An isoleucine on a strand near the C terminus of the target, a DUF4258 domain-containing protein from Chloroflexota, marked the binding site: side chains from both CDR1 and CDR2 of the starting nanobody gathered around it.

Target sequence: MSADLFSTTDPLGRTVRLTERCYHDHIVVEHPDLDDPEEIERSVRLAEQIAQDTIDPQRTVYYRTYQRRPQRWLVKVVVDEQGEVVTAYRVKRMKQEEIILWQQ

Starting nanobody: EVQLVESGGGLVQAGGSLRLSCAASGSTSSVLLMRWYRQAPGKQRELVASISPIGSIKYVDSVKGRFTISRDNAENTLYLQMNSLKPEDTAVYYCWDQRGGPSFKYYWGQGTQVTVSS

Predicted starting complex, target first:
């Protein structure tokens, strides 16, 4: 059951995993415009910014630009304290209340 | 084995200042986020300030302008400069850090008492 769609290493050396269940049951259902697990994996491995969520302090957030024109869009990937992806979706900007741990 | 040790607490009159320090024993490699928390008697532990390894800083509103968090990345020592202290700042202050690696790890200090008399 719990096969990983990917297991990858972020720029800080952390192992991050996305399960098939999380992808199919959560990400695709809630965010059908982000239906590419390779883009999610790339957004972790080649993240431009890594931040800590201040609302849920055990969650880390990865941001990577996936589209610059006609307007800039980021992929945001949310990872729990065990290194498992919780969700991913597109946003226009990083949340102001998040604290940056690492950036390119 | 990592242990965090706070120092610099004590008794001070309202309006006074204290400087807290937090030093790690054991390995200090891969320190990421560092924080100060505090806990007053009968209350929940609350976040006071956070500082990232790249210098990004957040404070709780009640201490903005009075407290300054800083870190020495070479020594991985965390500081809290507390100015204009009020009796409401009386608490045990705890150091906390986040360690990188294949899995993140988190460590707490033992706490140091700060008492502000009116």
């Amino acid at each position: 059951m719990s096969a990983d769609l990917f297991s990858t290493t972020d720029p800080l050396g952390r192992t991050v995993r996305l399960t098939e269940r999380c992808y199919h049951d959560h990400i695709v259902v809630e965010h059908p415009d982000l239906d590419d697990p390779e883009e999610i994996e790339r957004s972790v491995r080649l993240a431009e910014q890594i931040a800590q969520d201040t609302i849920d302090p055990q969650r880390t957030v990865y941001y990577r630009t996936y589209q610059r024109r006609p307007q800039r869009w980021l992929v945001k990937v949310v990872v729990d304290e065990q290194g498992e992806v919780v969700t991913a979706y597109r946003v226009k900007r990083m949340k102001q209340e998040e604290i940056i741990l690492w950036q390119q | 084995e990592v242990q965090l040790v706070e120092s610099g607490g004590g008794l001070v009159q309202a309006g006074g200042s204290l400087r807290l320090s937090c030093a790690a024993s054991g390995s200090t490699s891969s320190v990421l986020l560092m924080r100060w928390y505090r806990q007053a008697p009968g209350k929940q532990r609350e976040l006071v300030a956070s500082i990232s390894p790249i210098g990004s800083i957040k404070y709780v509103d009640s201490v903005k302008g009075r407290f300054t968090i800083s870190r020495d990345n070479a020594e991985n020592t965390l500081y809290l400069q507390m100015n204009s202290l009020k009796p409401e700042d009386t608490a045990v202050y705890y150091c906390w850090d986040q360690r990188g690696g294949p899995s993140f790890k988190y460590y707490w200090g033992q706490g140091t008492q700060v008492t502000v008399s009116s």

Every structure and outcome here reflects how a structure prediction model saw the interface, and none was measured in a laboratory. Residues are numbered sequentially along each chain, with no antibody scheme.

The isoleucine, target I99, lay against binder L33, S52, S56 and K58. Elsewhere, binder L32 met target L12, while CDR3 laid F104 against target R14 and T60. Each mutant was compared with the best design so far, called the reference, which was initially this nanobody.

## Mutant 1: I54L and S56G

The CDR2 mutations I54L and S56G were predicted to diminish binding sharply. In the reference, I54 rested on target I100 and Q103, and S56 on target I99. The mutant could not be placed with confidence. Leucine branches differently and glycine has no side chain, so either could have loosened the fit along this strand.

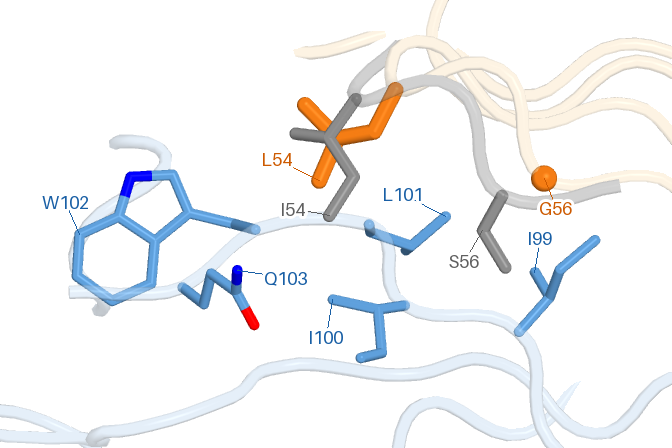
I54L and S56G beside target I99, I100 and Q103, with old side chains in gray, new ones in orange and target residues in blue. Dashes in these pictures mark polar contacts in a single prediction; only those that persist from model to model count as bonds in the text.

## Mutant 2: R35P and F104H

With R35P in CDR1 and F104H in CDR3, computed binding went far down. R35 had only grazed target Q52 and P57, whereas F104 had pressed against target R14 and T60. No reliable complex emerged. Proline may have distorted the binder's backbone, or the smaller, more polar histidine may have replaced the phenyl ring poorly.

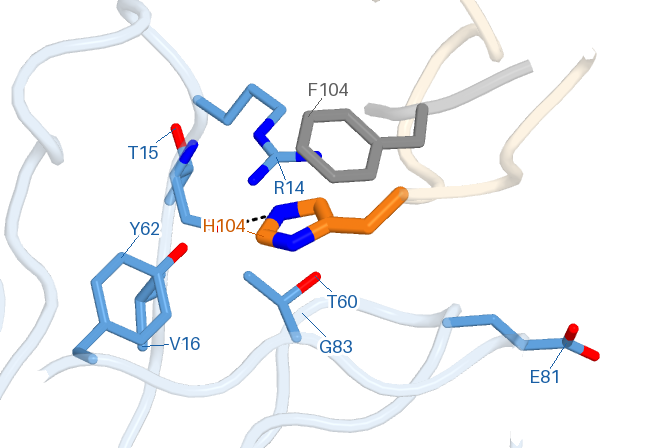
F104H among target R14, V16, T60 and E81.

## Mutant 3: I57F and Y106W

Combining I57F in CDR2 with Y106W in CDR3 greatly diminished predicted binding. I57 had brushed target I99, and Y106 had leaned on target Q58. Both mutations added bulk that the interface may not have accommodated, but the mutant's placement was too uncertain to identify a clash.

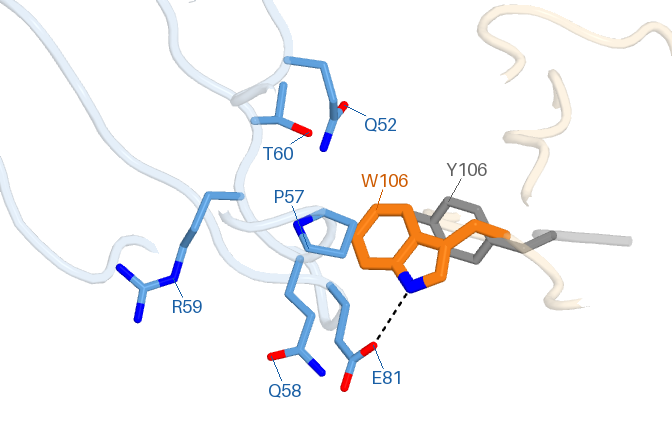
Y106W near target P57, Q58, T60 and E81.

## Mutant 4: S56A and F104M

S56A in CDR2 and F104M in CDR3 sent computed binding steeply down. The first removed a hydroxyl beside target I99, and the second exchanged the flat ring on target R14 and T60 for a flexible chain. Either loss could have mattered, and there was no dependable structure to distinguish them.

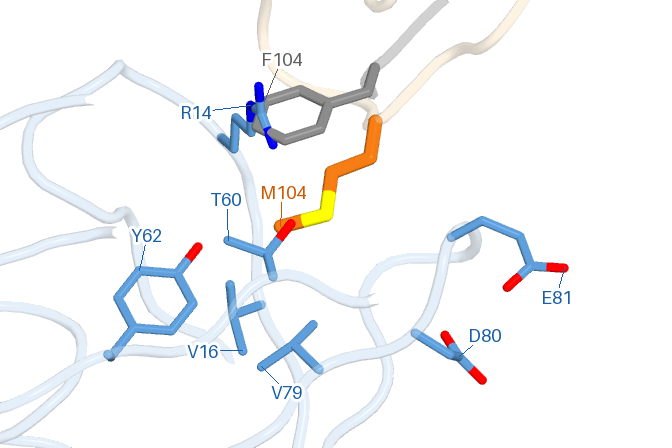
F104M with target R14, V16, T60 and V79.

## Mutant 5: P53G and K58Y

The CDR2 mutations P53G and K58Y were predicted to boost binding. P53 had rested on target L101, whereas glycine made no lasting contact. K58 had touched target I99 and hydrogen-bonded to the backbone of target Q96; tyrosine lay against target T54 instead.

Binder S52 and I54 now reached target L101, and S56 gained a hydrogen bond to the backbone of target I100, although binder Q98 lost its bond to target Q52. Glycine may have let the loop settle along the strand, but neither mutation was tested alone. Both entered the reference.

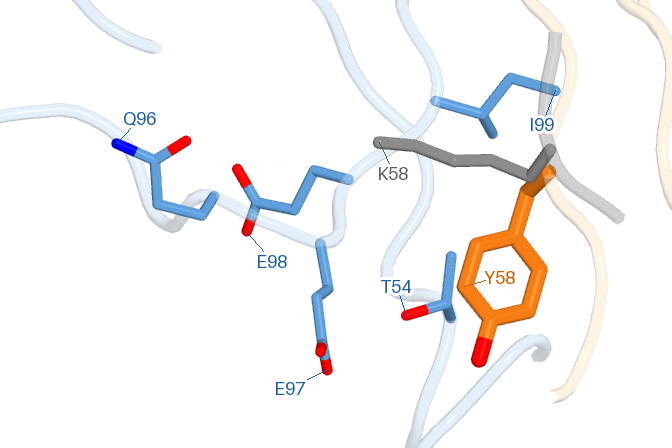
K58Y near target T54, Q96, E97 and I99.

## Mutant 6: Q98E and P102F

After Q98E and P102F in CDR3, computed binding fell far below that of the new reference. Q98 had lightly touched target R14 and Q52, and P102 had skimmed target G13 through T15. Glutamate might in principle pair with the arginine, but no trustworthy arrangement emerged, and these faint contacts did not explain the loss.

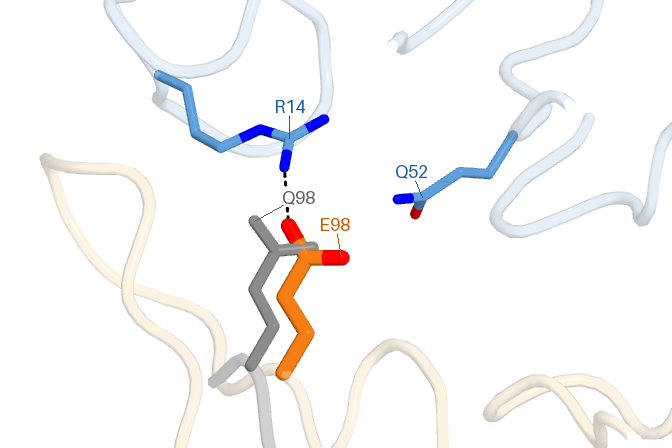
Q98E beside target R14 and Q52.

## Mutant 7: S52F and P102Y

S52F in CDR2, paired with P102Y in CDR3, was predicted to diminish binding severely. S52 had fitted against target I99 and L101 while hydrogen-bonding to the backbone of target I100; P102 had only marginal contacts. The mutant's position was unresolved. A phenyl ring could have crowded the serine's niche, or losing proline could have unsettled CDR3.

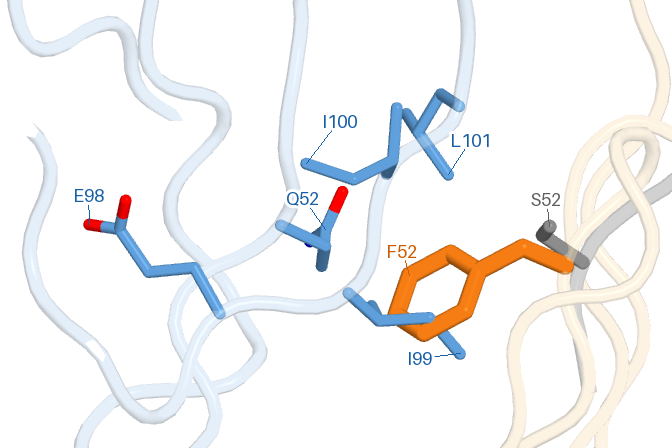
S52F laid onto the earlier design's pose, beside target I99, I100 and L101.

## Mutant 8: I57T and Y58S

With I57T and Y58S in CDR2, computed binding dropped heavily. I57 had made glancing contact with target I99, and Y58 had covered target T54. The smaller, polar replacements plausibly offered too little packing surface, though the prediction gave no firm view of their contacts.

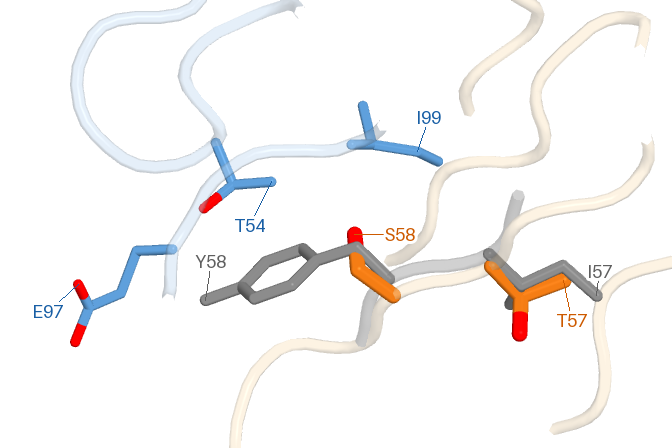
Y58S and I57T near target T54, E97 and I99.

## Mutant 9: L32K

On its own, L32K in CDR1 greatly diminished predicted binding. The leucine had nestled against two target leucines, L12 and L101, and the mutant found no convincing placement. This suggested that the greasy patch could not compensate for burying a charged side chain.

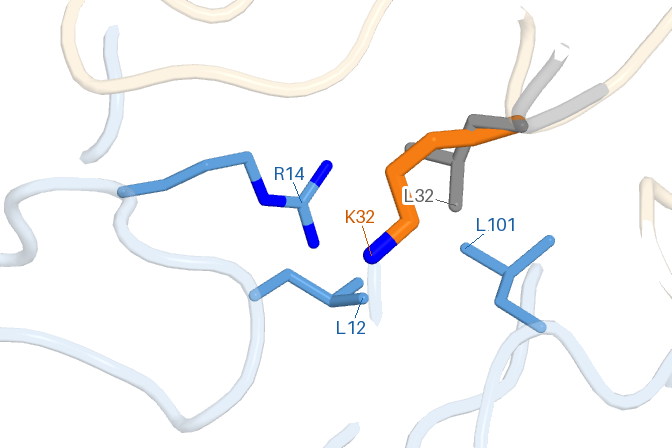
L32K laid onto the earlier design's pose, near target L12, R14 and L101.

## Mutant 10: G101E and P102L

The adjacent CDR3 mutations G101E and P102L drove computed binding far down. The original pair had skirted the target stretch from L12 to T15. Afterwards, glutamate held no stable contact and leucine merely grazed target R14. Since glycine and proline both favor turns, altered loop shape was a possible cause.

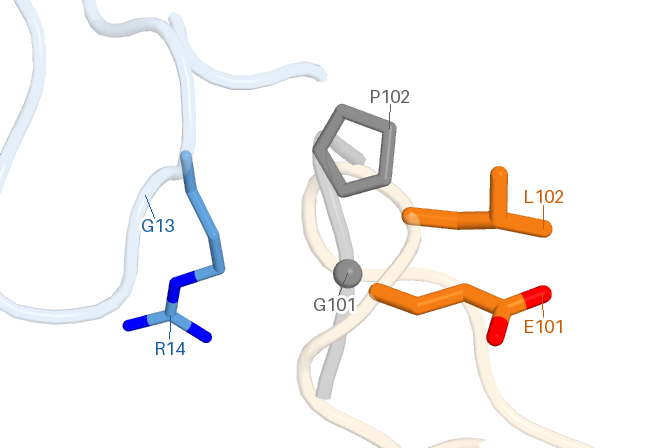
P102L and G101E beside target G13 and R14.

## Mutant 11: S56I and S103V

S56I in CDR2 and S103V in CDR3 brought a large fall in predicted binding. S56 had contacted target I99 and I100, hydrogen-bonding to the latter's backbone, while S103 had just brushed target R14. Isoleucine's side chain cannot form such a bond, but with the complex poorly defined, the two mutations' effects remained unclear.

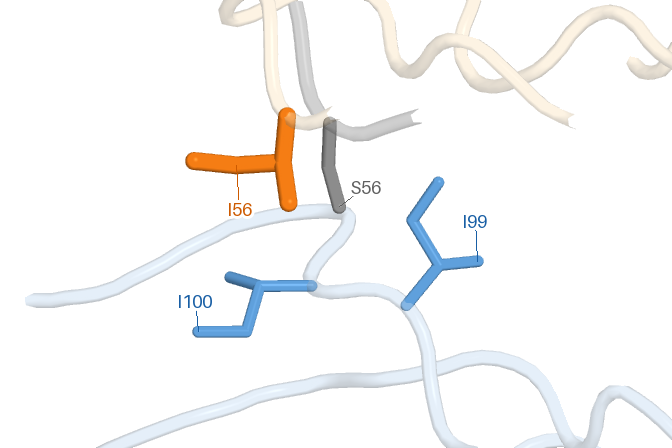
S56I beside target I99 and I100.

## Mutant 12: S56F and Q98N

When S56F in CDR2 accompanied Q98N in CDR3, computed binding went down sharply. A large ring replaced the serine against target I99 and I100, and the amide near target R14 and Q52 became shorter. Crowding at the strand was conceivable, although no credible bound structure was available to confirm it.

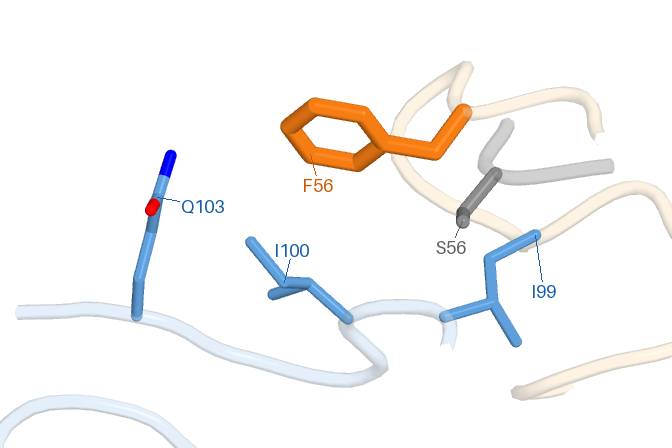
S56F near target I99, I100 and Q103.

## Mutant 13: F104Y

The single CDR3 mutation F104Y was predicted to diminish binding, though less drastically than the preceding losses. In the reference, F104 sat among target R14, V16, T60, V79, E81 and G83. Tyrosine gained a hydrogen bond to the backbone of target T15 but lost target V16, T60 and V79. Binder Y106 also lost its packing against target E81, while I54 picked up target Q103. The added hydroxyl apparently cost more in nonpolar packing than its bond returned.

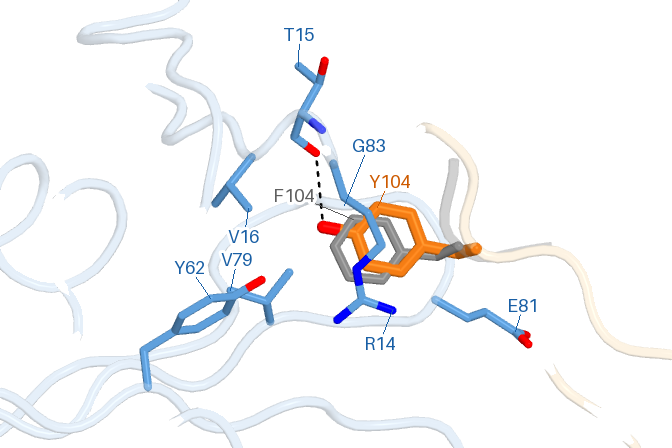
F104Y among target R14, T15, V16, V79 and E81.

## Mutant 14: Q98G and P102D

Q98G together with P102D in CDR3 strongly diminished computed binding. Both original residues had lain at the fringe of target R14, and the mutant had no well-defined position despite the acid introduced near that arginine. Adding a glycine while removing a proline may have made the loop too mobile.

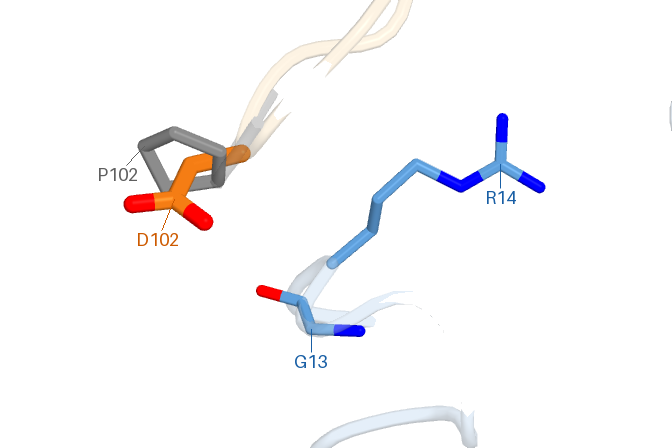
P102D beside target G13 and R14.

## Mutant 15: G100Q

With G100Q alone in CDR3, computed binding went up. Neither glycine nor glutamine touched the target consistently, so contacts did not explain the gain. Glutamine may have narrowed the range of shapes available to the loop. The mutation joined P53G and K58Y in the reference.

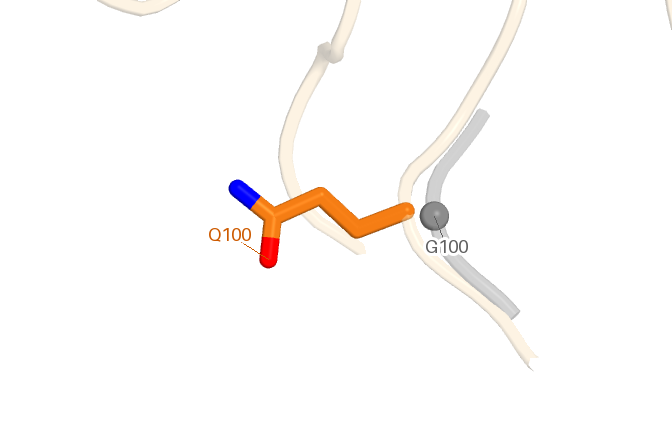
G100Q, with no target residue close enough to be drawn.

## Mutant 16: S56I and Y106M

Pairing S56I in CDR2 with Y106M in CDR3 was predicted to diminish binding greatly. Isoleucine still touched target I99 and I100 but lacked serine's bond to the backbone. Methionine reached target P57, Q58 and E81, without tyrosine's hydrogen bond to E81.

Binder L32 and I54 both let go of target L101, and R35 moved its hydrogen bond from the backbone of target P57 to that of D53. New contacts from binder L47 to target T54 and binder W96 to target P57 apparently did not offset the losses.

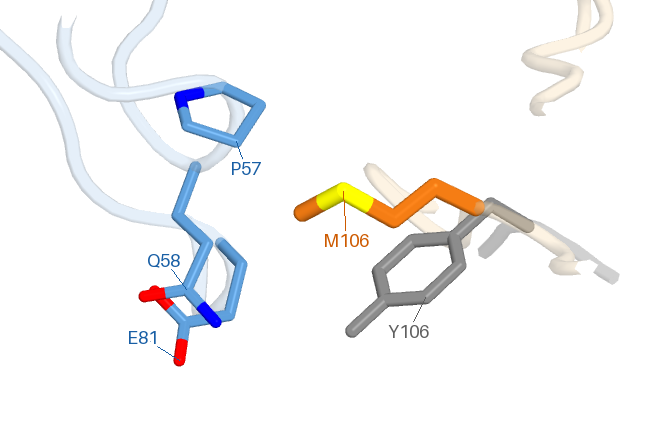
Y106M beside target P57, Q58 and E81.

## Mutant 17: S56K and Q98F

With S56K in CDR2 and Q98F in CDR3, computed binding went steeply down. Lysine retained target I99 but lost both the packing and the hydrogen bond at target I100. Phenylalanine pressed on target R14 and Q52, which glutamine had only grazed, and also reached target L101.

As in the previous mutant, binder L32 and I54 left target L101, R35 switched backbone partners, and L47 met target T54. Binder Q100 also bonded to the backbone of target L12. The shared shifts suggested that bulk at position 56 displaced the binder, though neither mutant isolated that effect.

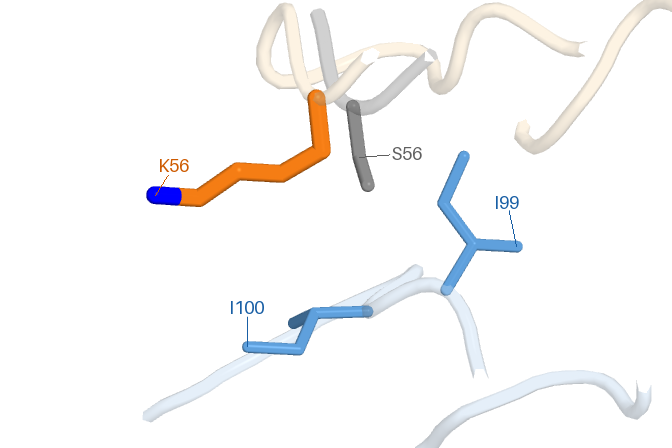
S56K beside target I99 and I100.

## Mutant 18: R35S and Y58K

R35S in CDR1 and Y58K in CDR2 were predicted to boost binding. R35 had lain against target P57 and bonded to its backbone, whereas serine made no persistent contact. The restored K58 gave up tyrosine's contact with target T54, bonded again to the backbone of target Q96, and ran along target E97 and I99.

Framework residues took up the vacated surface: Y37 bonded to the backbone of target T54 and rested on target P57, while L47 met target T54. S56 lost its packing against target I100. Removing the arginine and tyrosine may have let the framework approach, but their separate contributions were unknown. Both mutations were kept.

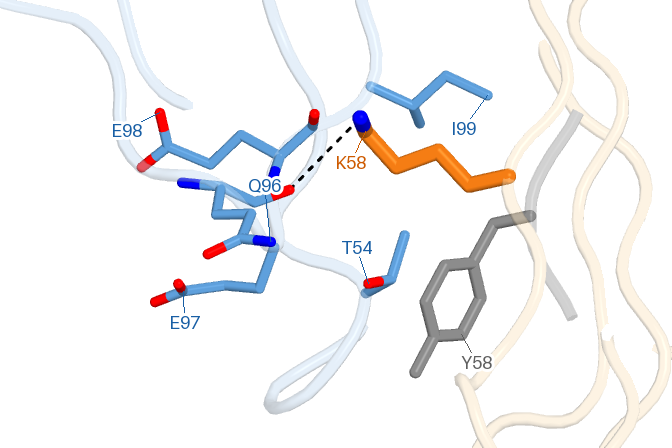
Y58K near target T54, Q96, E97 and I99.

## The resulting design

Mutant 18 was the best design overall, with predicted binding far above that of the start. Because position 58 had returned to lysine, its net mutations were R35S, P53G and G100Q.

Final nanobody: EVQLVESGGGLVQAGGSLRLSCAASGSTSSVLLMSWYRQAPGKQRELVASISGIGSIKYVDSVKGRFTISRDNAENTLYLQMNSLKPEDTAVYYCWDQRQGPSFKYYWGQGTQVTVSS

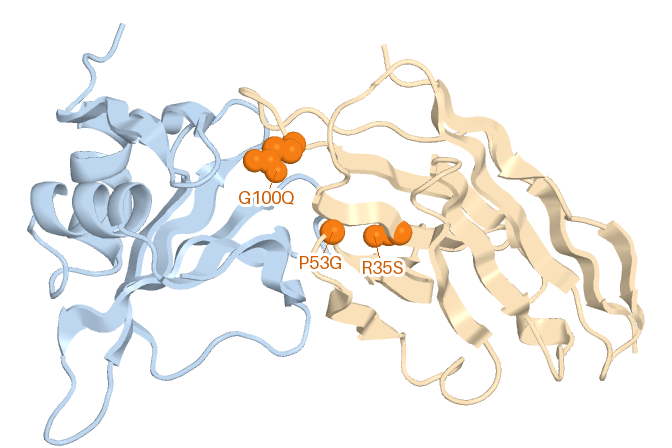
The whole final complex, with the target in pale blue, the binder in pale orange and side chains that differ from the start as orange spheres.

## What the predictions favored

The predictions favored nonpolar cover over target L12, I99 and L101, supplied by binder L32, L33 and I54, and a phenylalanine at binder position 104 against target R14, V16, T60 and V79. Hydrogen bonds complemented this packing, from binder Y106 to target E81, K58 to the backbone of target Q96, and Y37 to the backbone of target T54. Binder L47 and W96 added cover around target T54 and P57.

None of the three retained replacements made steady contact when introduced. Small residues at binder positions 35 and 53 and glutamine at 100 may instead have helped other residues fit.

The clearest things to avoid in the binder were lysine at 32 and an added hydroxyl at 104, each tested alone. The predictions also favored keeping S56 small and polar and leaving Q98 and P102 in place: every mutant that replaced one of them fared far worse, although each also carried a second mutation.